User: The target is a Dabb family protein from Brucellaceae, with this sequence: MHQFIKPIAILLFFTPSAQSQPIWNGNHIPVASQQDVKPEVFTAPDYKPSVIRHIVLFHYKPEVSDAQRMAVLLRFRNMKHTALRNGEPYIVSIHAGKQNSFENLGQGFDQAFIVKFRSEGDRNYYVGTPAVIDPAFYDPEHQKFKEFVAPLLAERGSLVFDFVSDK

The starting design is a 65-residue minibinder: SEKKAALLALRDNLEPKAVALYEFVKENGIFGGDDDAADDFIEDIHESVQEFIDEELKKVEEEEQ

A model of the two together, with the target as the first chain:
Amino acid sequence: MHQFIKPIAILLFFTPSAQSQPIWNGNHIPVASQQDVKPEVFTAPDYKPSVIRHIVLFHYKPEVSDAQRMAVLLRFRNMKHTALRNGEPYIVSIHAGKQNSFENLGQGFDQAFIVKFRSEGDRNYYVGTPAVIDPAFYDPEHQKFKEFVAPLLAERGSLVFDFVSDK
Amino acid sequence: SEKKAALLALRDNLEPKAVALYEFVKENGIFGGDDDAADDFIEDIHESVQEFIDEELKKVEEEEQ
Repeated sequence: MHQFIKPIAILLFFTPSAQSQPIWNGNHIPVASQQDVKPEVFTAPDYKPSVIRHIVLFHYKPEVSDAQRMAVLLRFRNMKHTALRNGEPYIVSIHAGKQNSFENLGQGFDQAFIVKFRSEGDRNYYVGTPAVIDPAFYDPEHQKFKEFVAPLLAERGSLVFDFVSDK
Repeated sequence: SEKKAALLALRDNLEPKAVALYEFVKENGIFGGDDDAADDFIEDIHESVQEFIDEELKKVEEEEQ
């Protein structure tokens, strides 16, 4: 029995970057290094006291199971208990849930988290890289979480929106 | 102490056991395909056990002083 291997000189079709969607030209917030603010000031608990709400949306790769998505949700929520600064919890609250809108305006995002902080400094300590590069000045628990979730997310599979609120 | 070590082991095992329970209740239709109810069940169990662990660890720390 003779098998023919097809001579496939198929050039990979390089589609124009339709996956490279237009990026909104929004306001760019300078990082501490650009504004010459030292990391110990930028991450201090009393740096710009205010209520900060940090919204995170995830879009998972199609092969990521419901069980894996639940693991992410549980680990993210649990940072309220496990994320420490000088041995003390500093995150006010974490609320989490699955996309539940039938409007179909969610741009494919599957899961949402809302994190509350008492100051911009606490938020900056949490966020870490790339805003804070020196590991002495960011939360190692959140850094581990980012490493855990990153391989589960689709390309452009995270969206972050921060705002100051009165509550 | 043995109690502290056991509590820390419980903390390390909580997430994978909660996820395993989630898989079980989903696979066996315990909530009849109501995914929100299954999610809430697991999230509530995880939070309650985590709060228990934190409270018991606090007691152990106070006893060791």

How does it sit on the target?

Model: All structures and binding effects here are computed predictions, plausible but not measured. The binder lays two helices against a mostly helical patch. On its first helix, Val19, Tyr22 and Glu23 cover the area around target Ala67, flanked by salt bridges from Glu15 to target Arg75 and from Lys26 to target Asp66.

On its second helix, Asp36 and Asp39 pair with target Lys98, and Glu43 and Glu47 with target Arg77. Binder Ile42 rests on target Met70 and His46 on target Leu74, while Gln50 and Asp54 hydrogen-bond to target Asn78 and His81, respectively.

User: What's the verdict on E15P, Y22F, I42T and D54Q together?

Model: Detrimental, by prediction. Binder Pro15 touches target Leu74 and Asn78 but gives up the Arg75 salt bridge, and Gln54 meets target His81 without the old hydrogen bond. Binder Phe22 and Thr42 keep their predecessors' contacts. Proline may also strain the helix, though no single substitution can be blamed.

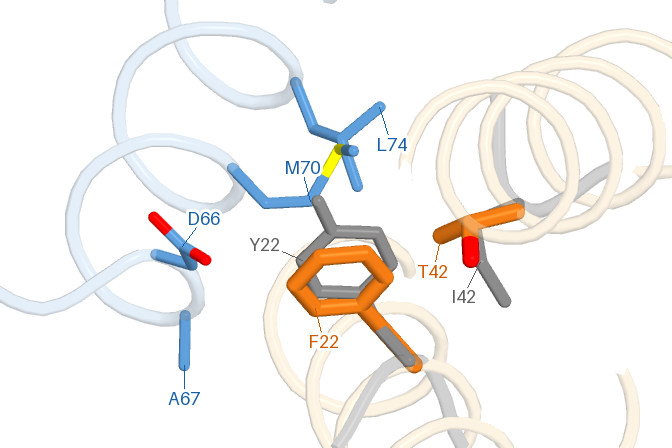
Y22F and I42T beside target Asp66, Ala67, Met70 and Leu74, with old side chains gray, new ones orange and target residues blue. In every panel, a dashed line is a polar contact in that particular model; the discussion ignores those that don't recur across predictions.

User: What's the binding outcome of E15K, Y22M, E47T and Q50E?

Model: A large predicted reduction. This candidate cannot be placed reliably, so its contacts are unknown. It removes acids that pair with target Arg75 and Arg77, along with the ring over target Met70, which plausibly costs both charge matching and packing.

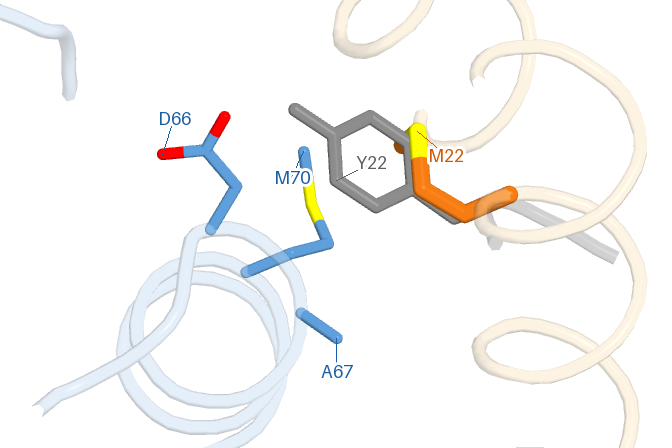
Y22M, overlaid on the parent's pose, with target Asp66, Ala67 and Met70.

User: Do A18V, E23D, E47F and Q50R weaken or strengthen binding?

Model: They weaken it in the prediction. Binder Val18 gains packing against target Leu74, and Arg50 keeps the hydrogen bond to target Asn78. However, Phe47 finds no stable partner in place of target Arg77, Asp23 scarcely reaches target Ala67, and binder Asp54 loses its hydrogen bond to target His81.

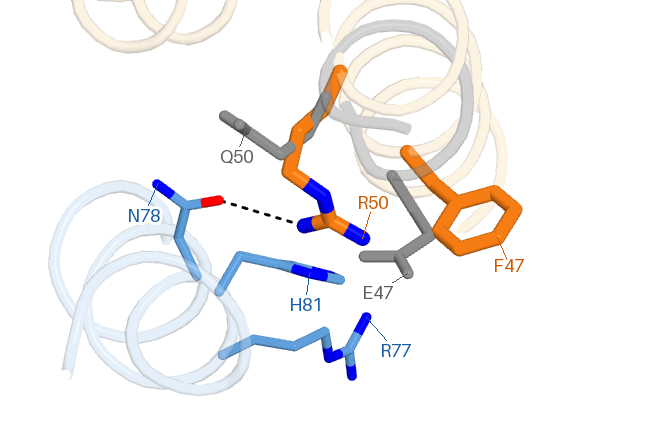
Q50R and E47F with target Arg77, Asn78 and His81.

User: Verdict on E15W with E43R?

Model: Predicted to be detrimental. Binder Trp15 spreads over target Ala71, Leu74, Arg75 and Phe148, at the cost of a salt bridge. Arg43 puts a positive charge beside target Arg77, which also loses its pairing with binder Glu47. Those charge changes may outweigh the added packing.

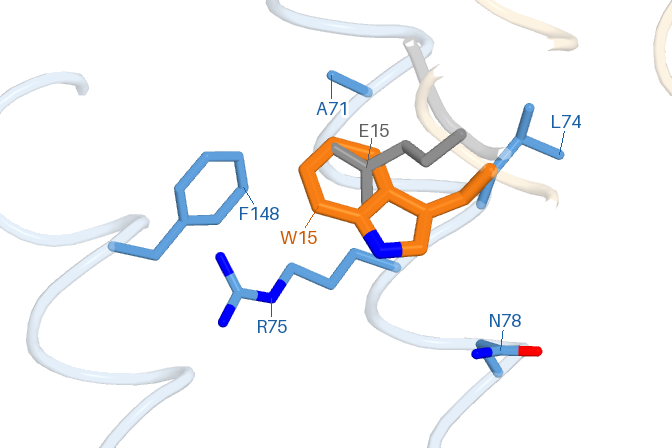
E15W with target Ala71, Leu74, Arg75, Asn78 and Phe148.

User: What happens to binding with E15R and E43D?

Model: A large reduction is predicted, with no dependable bound arrangement. In the parent, these glutamates pair with target Arg75 and Arg77. Binder Arg15 would face a like charge, and the shorter Asp43 might reach its partners less easily, but both explanations are inferences.

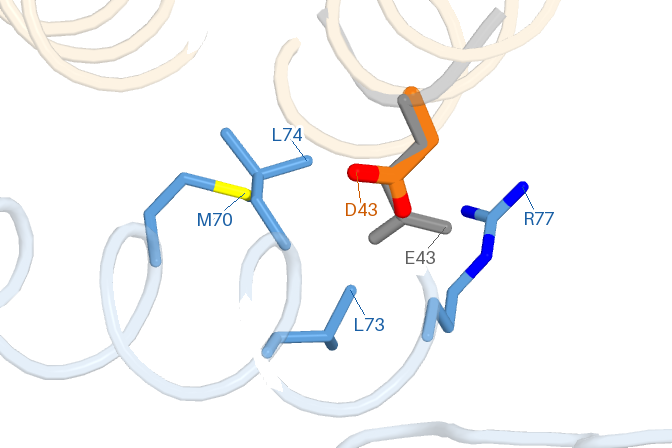
E43D, overlaid on the parent's pose, with target Met70, Leu73, Leu74 and Arg77.

User: Do E15R, A18V, D35G and E51R weaken or strengthen binding?

Model: They greatly weaken predicted binding. Binder Arg15 lies against target Ala71, Leu74 and Arg75, turning an attraction into a likely repulsion. Val18 adds contact with target Leu74, but binder Glu47 loses its bridge to target Arg77. Binder positions 35 and 51 have little contact before or after.

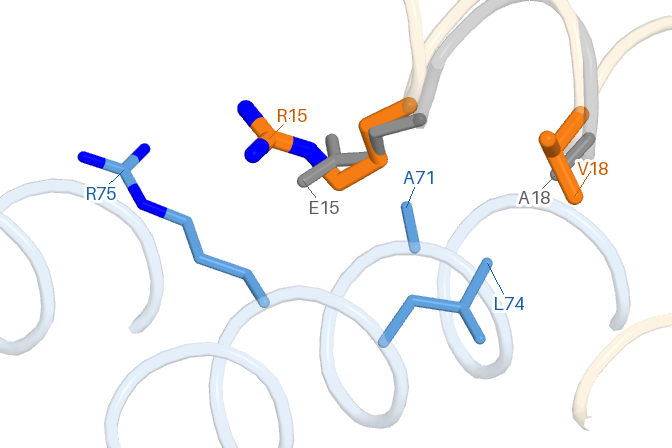
E15R and A18V with target Ala71, Leu74 and Arg75.

User: Verdict on E43I with H46N?

Model: Beneficial, by prediction, and this candidate becomes the parent. Binder Ile43 trades the salt bridge with target Arg77 for packing against it, while still covering target Met70 and Leu73. Asn46 stays on target Leu74 and adds a hydrogen bond to Asn78. A nonpolar side chain plausibly suits that greasy patch, and a small amide its polar edge, though their contributions cannot be separated.

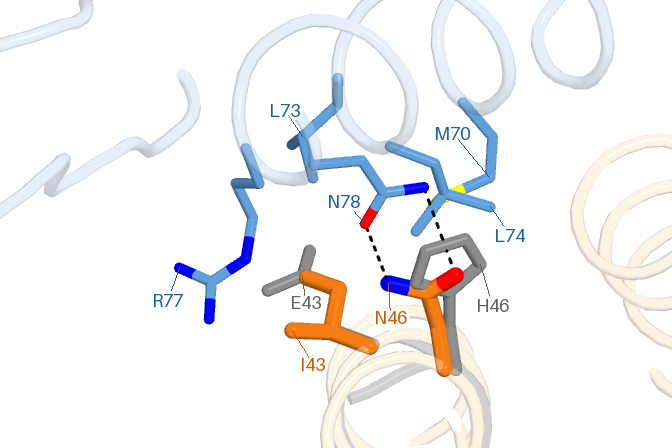
E43I and H46N with target Met70, Leu73, Leu74, Arg77 and Asn78.

User: What's the binding outcome of R11Q and E61K?

Model: No meaningful shift is predicted, so the parent stays. Binder Gln11 touches target Thr82 as the arginine does. Lys61 forms a new salt bridge with target Glu88, but binder Gln50 loses its packing on target Asn78, and binder Glu15 shifts its packing from target Arg75 to Ala71. An extra salt bridge need not bring a net gain.

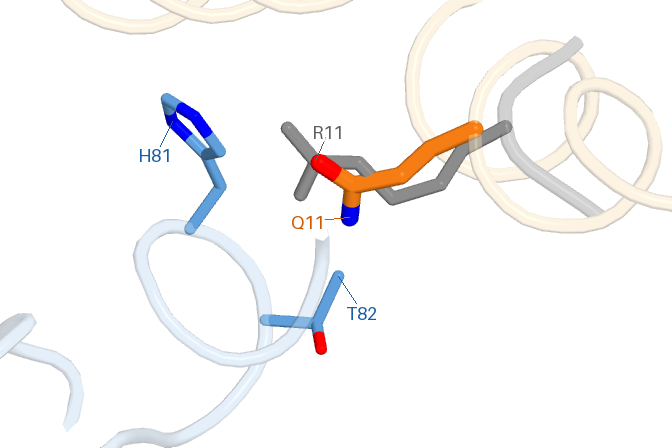
R11Q with target His81 and Thr82.

User: Do N46T, E47G, Q50V and E51R weaken or strengthen binding?

Model: They weaken it, as modelled. Binder Thr46 hydrogen-bonds to target Arg77 instead of Asn78, and Val50 also leaves Asn78, keeping only target His81. Gly47 forfeits the glutamate's links to target Arg77 and His81 and may loosen the helix. Binder Arg51 finds no lasting partner.

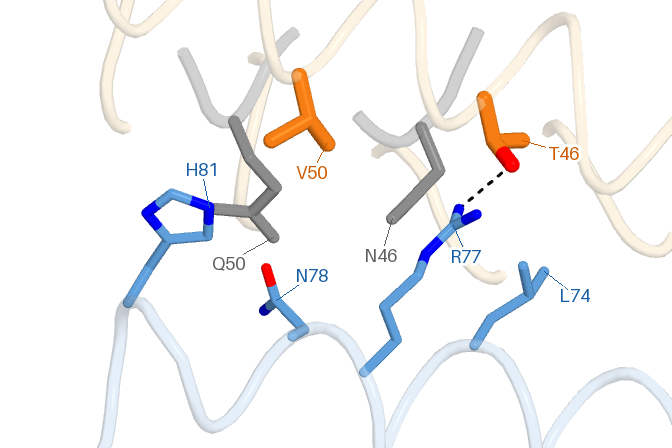
N46T and Q50V with target Leu74, Arg77, Asn78 and His81.

User: Verdict on R11Q, E15A, Q50M and E61K?

Model: Predicted to be beneficial, and all four pass into the new parent. Binder Gln11 again touches target Thr82, and Lys61 pairs with target Glu88. Ala15 gives up the bridge to target Arg75 and only grazes the surface, while Met50 takes over the glutamine's packing on target Asn78 and His81.

Since R11Q and E61K are neutral as a pair, the gain probably involves E15A, Q50M or both. The contacts do not readily explain it, though alanine and methionine both suit helices.

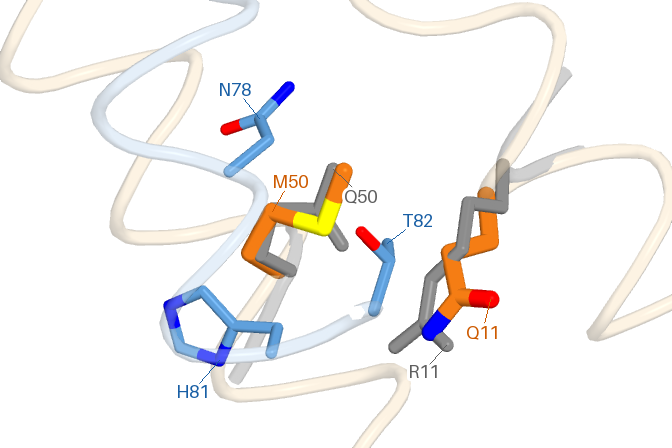
Q50M and R11Q with target Asn78, His81 and Thr82.

User: What's the binding outcome of Y22I and I43L?

Model: A predicted reduction. Binder Ile22 loses the tyrosine's hold on target Asp66, Ala67 and Met70, and Leu43 keeps target Leu73 and Arg77 but not Met70. Binder Ile42 also comes off Met70, and Lys26 separates from target Asp66. Side-chain shape seems to matter here, beyond simply being nonpolar.

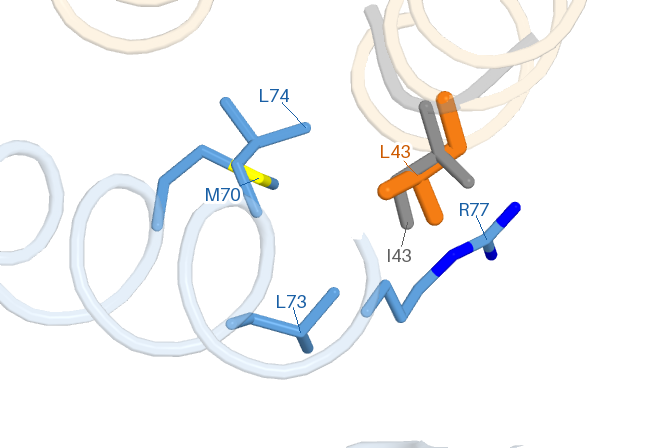
I43L with target Met70, Leu73, Leu74 and Arg77.

User: Do I43Y and N46H weaken or strengthen binding?

Model: They sharply weaken predicted binding. Binder Tyr43 still covers target Met70 and Leu73, with a backbone hydrogen bond to Arg77 replacing the packing there. His46 stays on target Leu74 and hydrogen-bonds to Arg77 and Asn78, while binder Glu47 loses its bond to target His81. The larger rings may crowd the interface, but the contacts alone do not explain so large a drop.

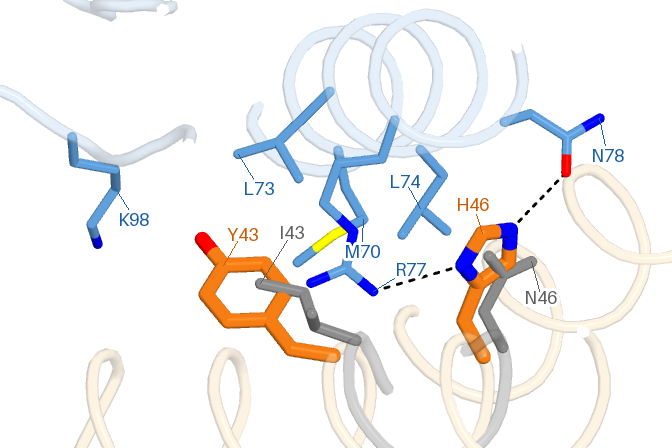
I43Y and N46H with target Met70, Leu73, Leu74, Arg77, Asn78 and Lys98.

User: Verdict on A18E, E23R, K26V and I42L?

Model: Strongly detrimental in the prediction. Binder Val26 cannot keep the salt bridge to target Asp66, Leu42 only brushes target Met70, and binder Ile43 loses that methionine too. Glu18 brings a charge near the nonpolar target Leu74, while Arg23 retains contact with target Ala67. Uncovering Met70 is one plausible cost.

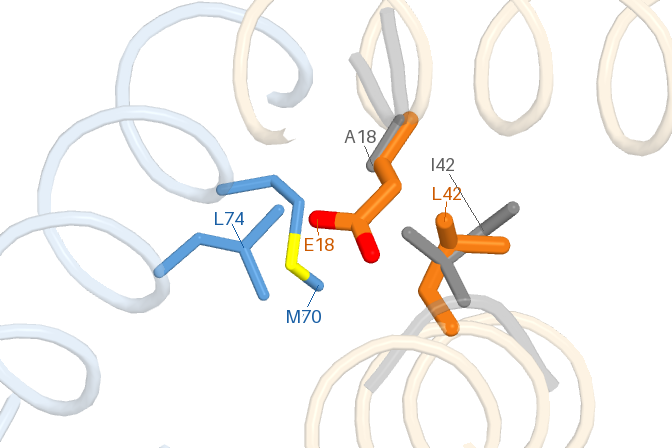
I42L and A18E with target Met70 and Leu74.

User: How does binding fare with V19F, D36W, N46Y and E47Q?

Model: A large reduction is predicted, and no trustworthy placement emerges. In the parent, binder Val19 fits against target Ala67, Met70 and Ala71, and Asn46 against target Leu74 and Asn78, where large rings may not fit. The other substitutions remove acids that pair with target Lys98 and Arg77.

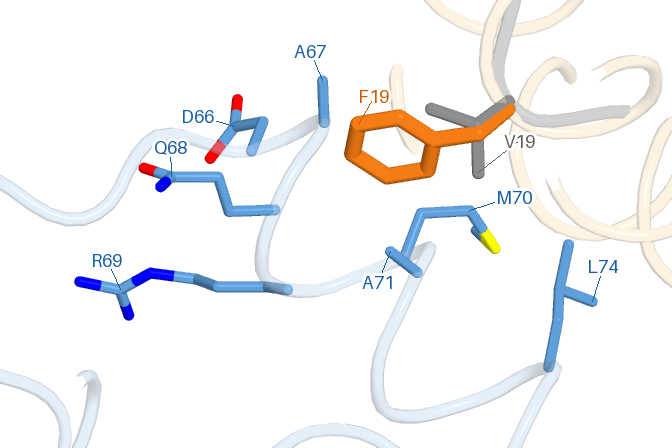
V19F, overlaid on the parent's pose, with target Asp66 through Ala71 and Leu74.

User: Do D35R, D36E, E47L and M50V weaken or strengthen binding?

Model: They are expected to weaken it greatly. Binder Arg35 turns a like-charge encounter with target Asp66 into a salt bridge, but Glu36 loses target Lys98. Leu47 gives up the polar links to target Arg77 and His81, Val50 no longer reaches target Asn78, and binder Ile43 slips off Arg77. Relieving the repulsion apparently cannot offset these losses.

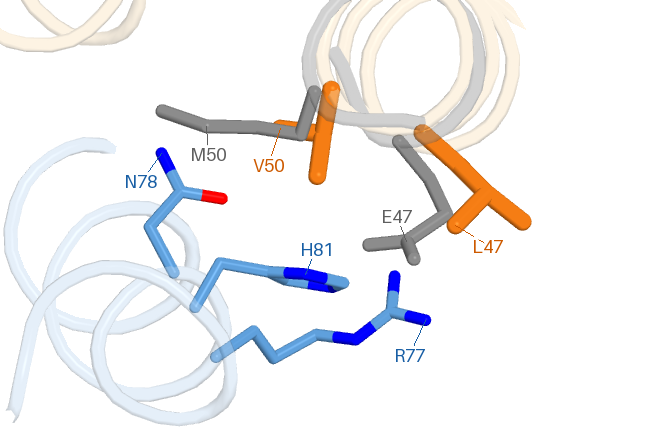
M50V and E47L with target Arg77, Asn78 and His81.

User: Verdict on A18Q with E47D?

Model: Detrimental, as modelled. Binder Gln18 and Ile42 both gain packing on target Leu74. Asp47 preserves the salt bridge to target Arg77 but loses the hydrogen bond to His81. This suggests that glutamate's length matters as well as its charge, although A18Q could share the blame.

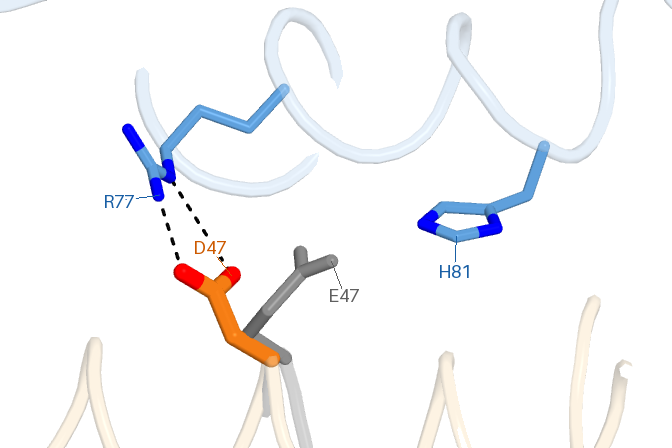
E47D with target Arg77 and His81.

User: What's the binding outcome of A18L, E23R, E47L and D54G?

Model: A large predicted reduction. Binder Leu18 gains contact with target Leu74, but Arg23 hardly meets target Ala67. Leu47 and Gly54 give up their hydrogen bonds to target His81, and target Arg77 loses both its salt bridge and its packing with binder Ile43. Stripping this polar cluster probably outweighs the new packing.

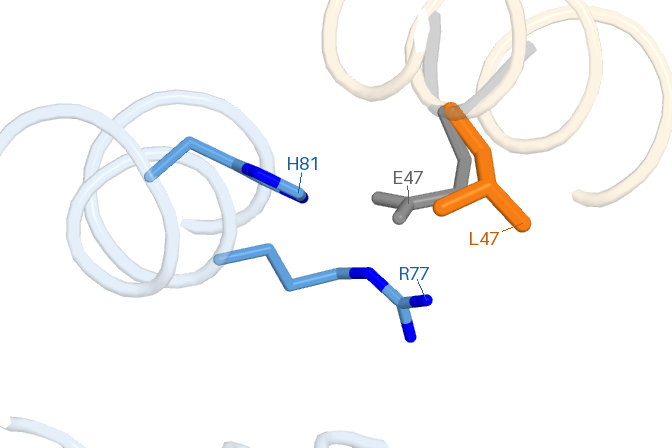
E47L with target Arg77 and His81.

User: Which design comes out best overall?

Model: The candidate carrying E43I and H46N, followed by R11Q, E15A, Q50M and E61K. It is predicted to bind far better than the start, with a confidently modelled interface.

Its sequence is: SEKKAALLALQDNLAPKAVALYEFVKENGIFGGDDDAADDFIIDINESVMEFIDEELKKVKEEEQ

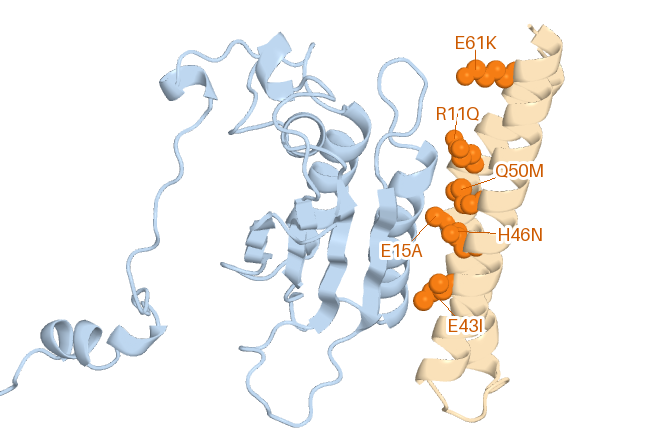
The whole final complex, with the target pale blue, the binder pale orange and side chains that differ from the start as orange spheres.

User: What does this target want from a binder?

Model: The predictions favor close nonpolar packing around target Ala67, Met70 and Leu73, supplied by binder Val19, the ring of Tyr22, and the branched Ile42 and Ile43. Beside that core, they favor a small amide at binder position 46 for target Asn78, a glutamate at 47 long enough to link target Arg77 and His81, and binder Met50 and Asp54 against His81. Around the rim, binder Lys26 complements target Asp66, and binder Asp36 and Asp39 complement target Lys98. The salt bridges at binder positions 15 and 43 appear dispensable, and adding one at 61 shows no clear benefit.

The predictions disfavor candidates that put positive charge at binder positions 15 or 43, near the target's arginines, or bulky rings at 19, 43 or 46. The same goes for those that enlarge binder Ala18, replace binder Glu47 or uncover target Met70. Because the substitutions come in groups, each preference for a single position remains an inference.